A methionine on one helix of the target, a DinB-like domain-containing protein from Bacteroidota, lies where both helices of a 63-residue minibinder meet its surface. Mostly nonpolar side chains surround it, and the binder's C-terminal tail extends over nearby target loops. All structures and changes in binding described here come from prediction, not measurement.

Target sequence: MNKEAIIISIEHAYQNLINCIEGLDEHAFLMAAEGKWSAGKQLDHMIKSVAPVNMAMGLPNFIPALLFGKANRPSKTYEELVAKYKSKLAAGGKAPAKFEPPFISFENKSKLIARLNGLVQSVCKKIGRRTEESLDKTILPHPLLGKLTLREMLYFTAYHAAHHQASIEQAIATNEKITT

Starting binder, the initial parent sequence: QFLNDAELDDLADKLIPFAKRYLAKRAASGESPDSDNDDDFTPEDKAIIRLFIEQLQGMYPFQ

Predicted starting complex, target first:
Amino acid sequence: MNKEAIIISIEHAYQNLINCIEGLDEHAFLMAAEGKWSAGKQLDHMIKSVAPVNMAMGLPNFIPALLFGKANRPSKTYEELVAKYKSKLAAGGKAPAKFEPPFISFENKSKLIARLNGLVQSVCKKIGRRTEESLDKTILPHPLLGKLTLREMLYFTAYHAAHHQASIEQAIATNEKITT
Amino acid sequence: QFLNDAELDDLADKLIPFAKRYLAKRAASGESPDSDNDDDFTPEDKAIIRLFIEQLQGMYPFQ
């Protein structure tokens, strides 16, 4: 995808996720099956995933190049990146417990949604200011996927919203079946 | 350890002087600074880089 298509993909994915979470009442926002995250925790996780990408995209290109080098291979396609992420999840990739989201109260829902929306708008502006070449040459480390080009990182950013929306919707659908 | 928006902006501002200092040192040494220039990084420089890398840990999946 070119940068304009990436912007559309990210805006659409995060609008869908935000609409999903906005529509949750207090019980649906706070509920969690055993070993699963509440929608509130997933919202906090999404913010913590987008915020550092947003900051890094505002840096002069020589800073990531100094810290992580430049890409020496082409960017993966969107489909290839998503397949790699799904494979890593299926293999049981997990972060240390200290990175688990804290409890998120229902009173904070609107504030966190507004913050996520602002981060997404900022990321999309920064994509628009970057060249296609910069998206393929700049490297950031992903804790599960390893070193990614910025283009690949932005593919992850788009898919990650859809992944967590599906998780939230599945948890709600499962709970509704049980309550009958 | 996860930073808010203002703290992330401050981190970005700290990364810029680090990079300028490193580039200035490479220019002064005339093209071939050794790969063991790790002694050129202050403990504060290393902490800033580590903090940046730690923010990217927010992408780790939890199940």

Editing Phe62 to Tyr in the binder's tail leaves predicted affinity about the same, and the parent sequence stays. The phenylalanine rests against target Trp37, Ala95, Phe99 and Glu100, whereas the tyrosine keeps only Trp37 and Ala95. The contacts it gives up therefore seem to contribute little.

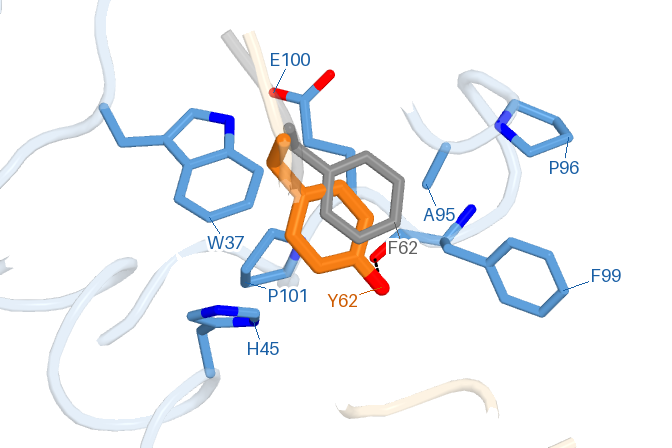
Binder Phe62 to Tyr, with the old side chain in gray, the new one in orange, and target residues including Trp37, Ala95, Phe99 and Glu100 in blue. Each close-up shows one of several predicted models, with close polar atoms joined by dashes; the text counts only contacts that most of the models share.

With Phe52 to Trp in the binder's second helix, predicted affinity decreases, and the edit is dropped. Phe52 sits among target Met55, Ala56, Leu59, Leu67 and Phe68, a hydrophobic pocket well suited to a phenyl ring. The mutant cannot be placed reliably on the target, so it is only an inference that the larger indole overfills this space.

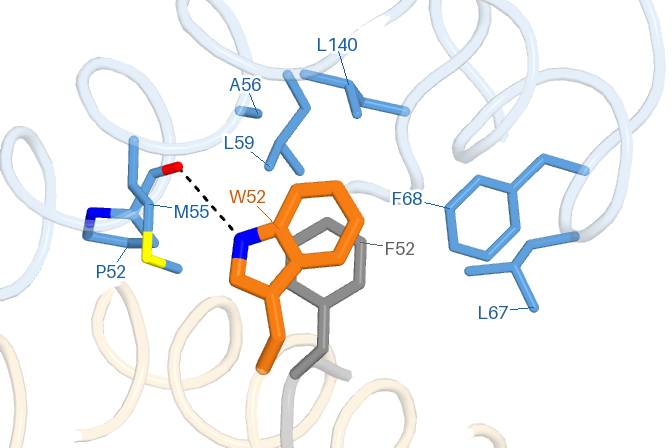
Binder Phe52 to Trp, with target Met55, Ala56, Leu59, Leu67 and Phe68.

Gln57 to Leu, further along the same binder helix, ranks far worse and is set aside. The glutamine lies against target Phe99, and the leucine mutant has no trustworthy bound model. That modest contact does not explain so large a loss, though the polarity of the amide may matter.

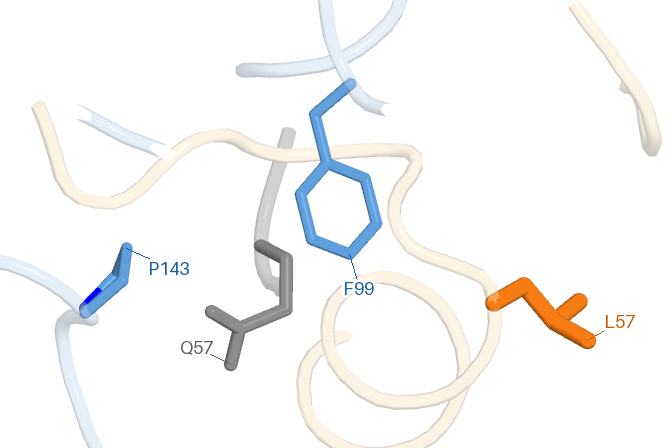
Binder Gln57 to Leu, overlaid on the pose of the parent sequence, near target Phe99 and Pro143.

In the binder's first helix, Ile16 to Leu leaves computed binding essentially level, so isoleucine remains. Ile16 touches target Ile63, and leucine also reaches target Pro60 and Phe62. Either isomer appears to serve on this nonpolar patch, and the wider reach brings no evident benefit.

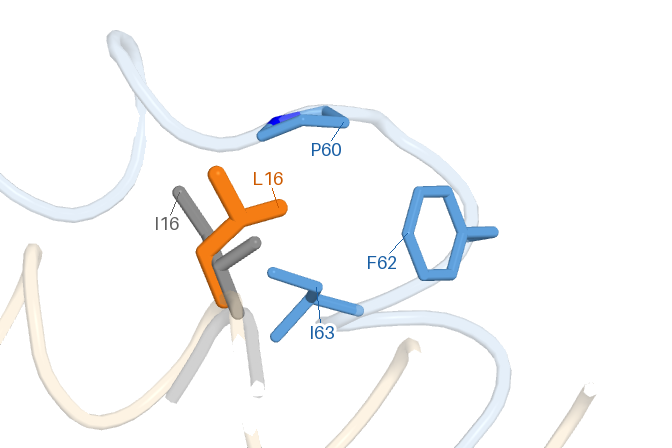
Binder Ile16 to Leu, beside target Pro60, Phe62 and Ile63.

The mutant carrying Met59 to Leu, at the end of the binder's second helix, ranks about equal to the parent sequence and is not adopted. Both side chains nestle among target Ser49, Val53, His142, Pro143, Met153 and Phe156. Elsewhere, binder Pro61 picks up target Tyr85, while binder Phe18 leaves target Leu66 and binder Gly58 loses its backbone hydrogen bonds to target His45 and Ser49. The pocket seems to accept either hydrophobic residue, and the other shifts may be minor or may offset one another.

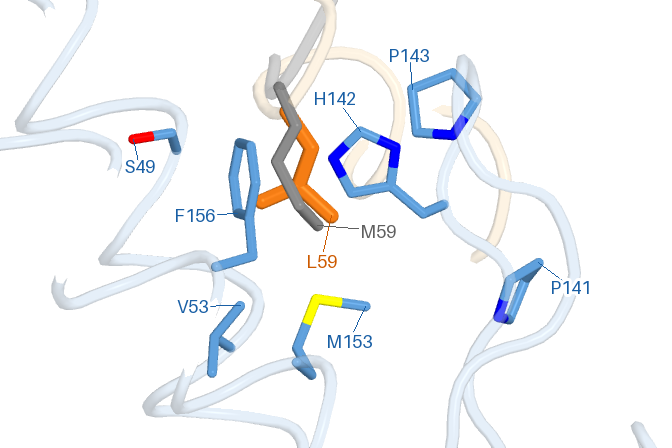
Binder Met59 to Leu, among target Ser49, Val53, His142, Pro143, Met153 and Phe156.

With Tyr60 to Met in the binder's tail, predicted affinity increases, and this mutant becomes the parent sequence. Tyrosine contacts target Lys94, Ala95, Pro96 and Pro143 and makes a hydrogen bond to the Pro143 backbone. Methionine gives up that bond and Pro96, keeps the rest, and adds target Leu144. A flexible, nonpolar chain may settle between these target loops more easily than a rigid ring, enough to outweigh the lost bond.

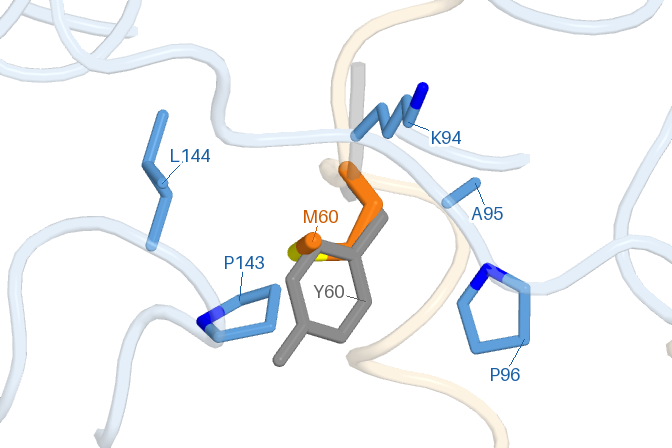
Binder Tyr60 to Met, with target Lys94, Ala95, Pro96, Pro143 and Leu144.

On the Met60 background, binder Phe62 to Tyr makes no appreciable difference to the ranking and is not kept. Here the phenylalanine is modelled against target Trp37 and His164, and the tyrosine against Trp37 alone. Even the unedited ring has changed partners since the starting design, which suggests that this end of the tail is loosely held.

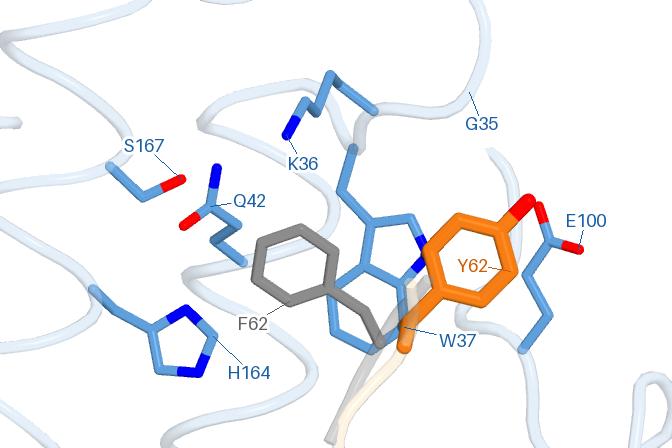
Binder Phe62 to Tyr, near target Trp37, Gln42, His164 and Ser167.

Phe18 to Met, in the binder's first helix, ranks better and is carried forward. The phenylalanine only grazes target Leu66 and Leu67, and the methionine just brushes Leu67, so the contacts do not account for the gain. Methionine generally favors helices more than phenylalanine does, which might help at the edge of the interface.

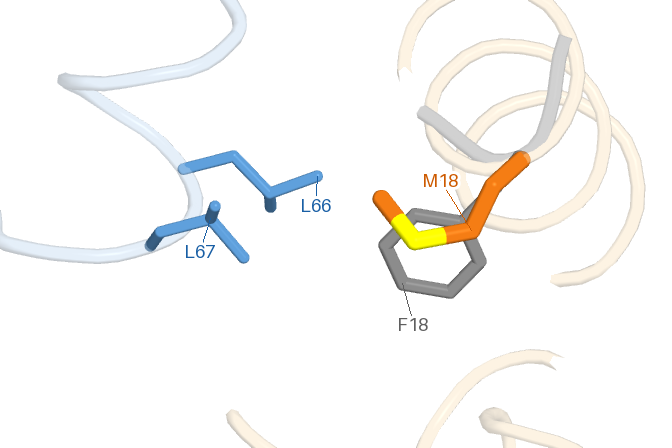
Binder Phe18 to Met, alongside target Leu66 and Leu67.

When binder Phe62 to Tyr is made with both Met18 and Met60 present, predicted affinity is about unchanged, and phenylalanine stays. Both rings meet target Trp37, Gln42 and His164. The tyrosine adds hydrogen bonds to target Gln42 and Ser167, and binder Gln63 comes to rest on target Lys94. Such bonds may gain little because they replace ones that the same groups would otherwise make with water.

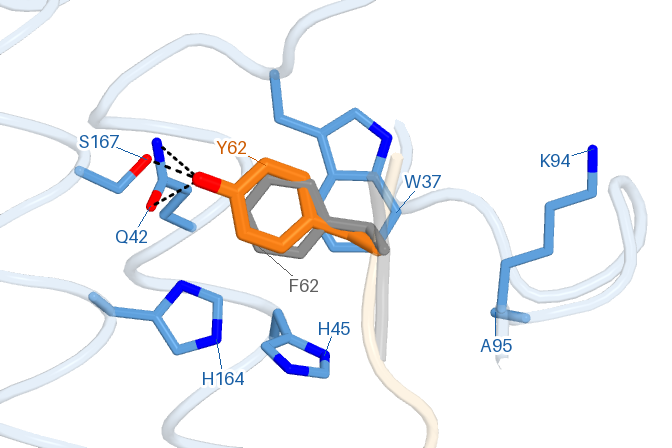
Binder Phe62 to Tyr, with target Trp37, Gln42, Lys94, His164 and Ser167.

Phe62 to Gln at the same binder position also ranks level with the parent sequence, which is retained. Glutamine keeps target Trp37 but loses Gln42 and His164. Binder Phe41, Pro61 and Gln63 gain contact with target Leu66, Gly93 and Lys94, respectively, while binder Met59 moves off target Val53. An aromatic ring does not appear to be required at position 62.

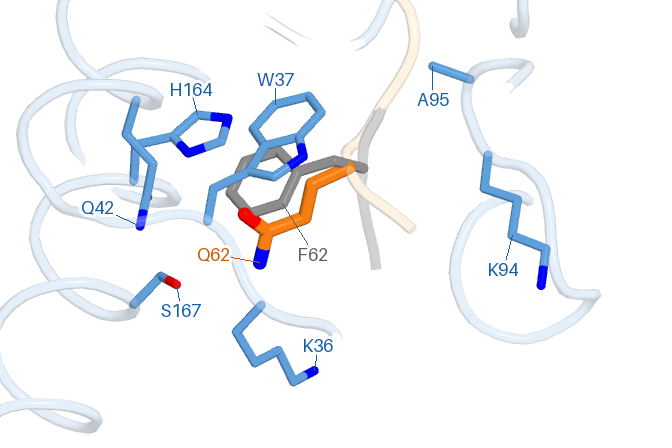
Binder Phe62 to Gln, near target Trp37, Gln42, Lys94 and His164.

For Phe52 to Ile in the binder's second helix, predicted affinity is far lower, and the edit is discarded. The phenyl ring spans target Met55, Ala56, Leu59, Leu67 and Phe68, whereas no dependable placement emerges for the mutant. The shorter, branched isoleucine probably cannot fill the pocket. Since tryptophan also fares worse, size and shape seem to matter here beyond hydrophobicity alone.

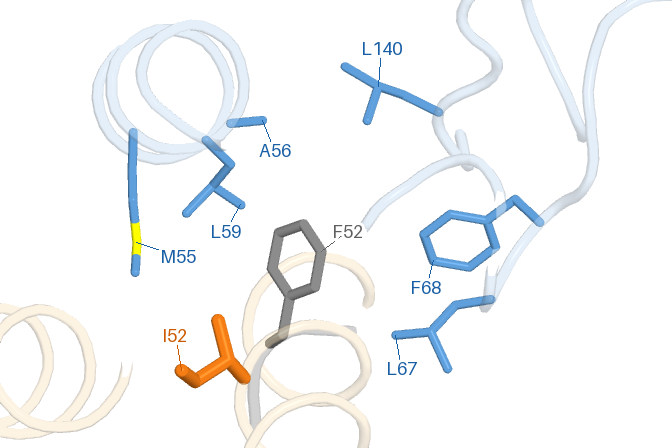
Binder Phe52 to Ile, among target Met55, Ala56, Leu59, Leu67 and Phe68.

With Gln57 to Met in that same binder helix, computed binding goes down sharply, so glutamine stays. The binder is modelled in a different pose: where glutamine touches target Phe99, methionine meets target Pro52, Pro141 and Met153. Binder Leu56 and Met59 ordinarily cover that surface. One reading that fits both the leucine and methionine mutants is that another hydrophobic side chain here blurs which face of the helix should point at the target.

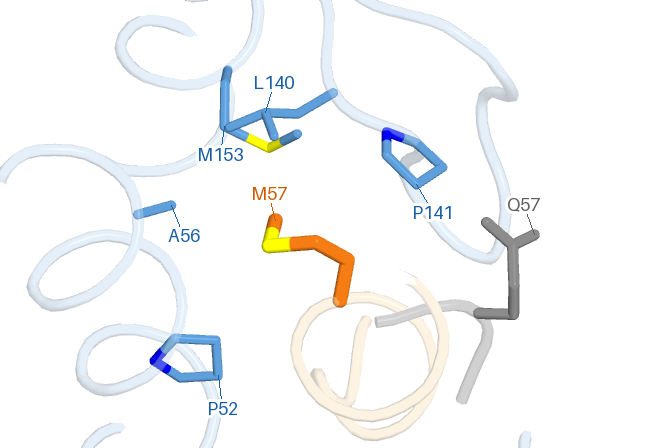
Binder Gln57 to Met, with the old binder superimposed on the new pose, near target Pro52, Pro141 and Met153.

Editing Tyr22 to Val in the binder's first helix gives a higher predicted affinity, and valine joins the parent sequence. Both residues lean on target Leu66, but in the mutant, Phe41 from the binder's connecting loop reaches that leucine too. The compact valine may preserve the nonpolar contact while leaving room for the loop to approach.

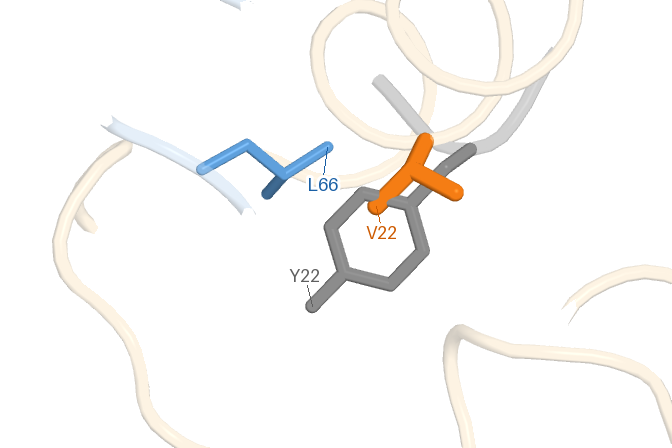
Binder Tyr22 to Val, next to target Leu66.

Ala19 to Met, about a turn earlier in the same binder helix, ranks worse and is left out. Alanine sits against target Phe62 and Ile63, and methionine extends to Leu66 and Leu67 as well. However, binder Val22 and Phe41 both lose target Leu66, and binder Leu23 shifts from target Phe62 to Leu66. The longer side chain seems to win its own contacts by disturbing those of its neighbors.

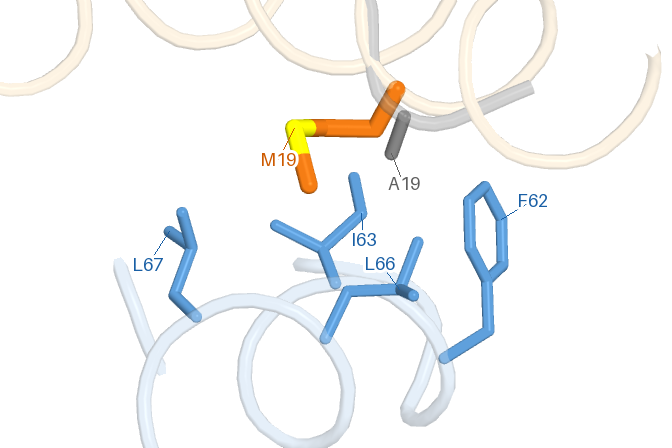
Binder Ala19 to Met, with target Phe62, Ile63, Leu66 and Leu67.

With Phe62 to Trp in the binder's tail, computed binding holds roughly steady, and the edit is not taken up. In this parent sequence the phenylalanine touches only target Trp37. Tryptophan adds target Lys36, Gln42, His164 and Ser167, including a hydrogen bond to His164. As with tyrosine, a richer set of modelled contacts here does not translate into a better rank.

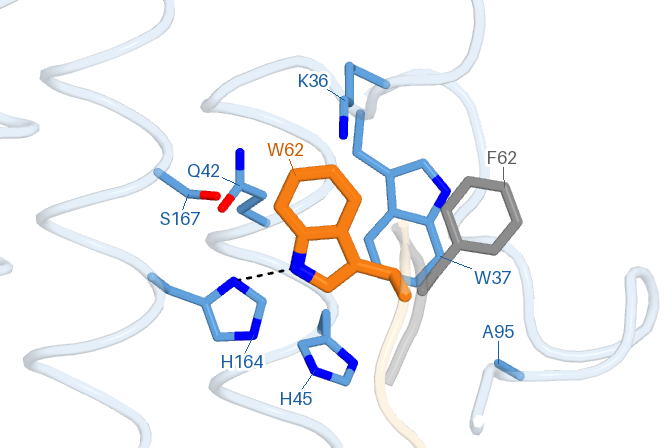
Binder Phe62 to Trp, among target Lys36, Trp37, Gln42, His164 and Ser167.

The best design overall combines Tyr60 to Met, Phe18 to Met and Tyr22 to Val. It ranks far better than the starting binder, and its interface is predicted with confidence.

Final sequence: QFLNDAELDDLADKLIPMAKRVLAKRAASGESPDSDNDDDFTPEDKAIIRLFIEQLQGMMPFQ

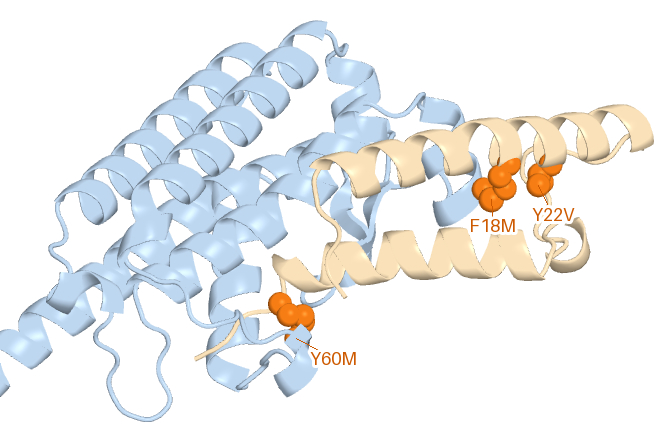
The whole final complex, with the target in pale blue, the binder in pale orange, and the side chains that differ from the start as orange spheres.

Against this target, the predictions favor a largely hydrophobic interface with phenylalanine at binder position 52, in the pocket lined by target Met55, Leu59, Leu67 and Phe68. Along the first helix, they favor a small alanine at 19, valine over tyrosine at 22 beside target Leu66, and methionine over phenylalanine at the peripheral position 18, while 16 takes isoleucine or leucine. Toward the binder's tail, they favor the polar glutamine at 57, methionine or leucine at 59, and methionine over tyrosine at 60, against target Pro143 and Leu144.

The modelled interface also includes binder Leu8, Leu11 and Ala12 around target Met55, a salt bridge from binder Asp5 to target Arg115, and a backbone hydrogen bond between binder Pro61 and target Ala95, although no mutant tests these positions. Binder position 62 stays near target Trp37 and ranks similarly as phenylalanine, tyrosine, glutamine or tryptophan. The predictions argue most strongly against isoleucine at binder position 52 and leucine or methionine at 57, and also against the added bulk of tryptophan at 52 or methionine at 19.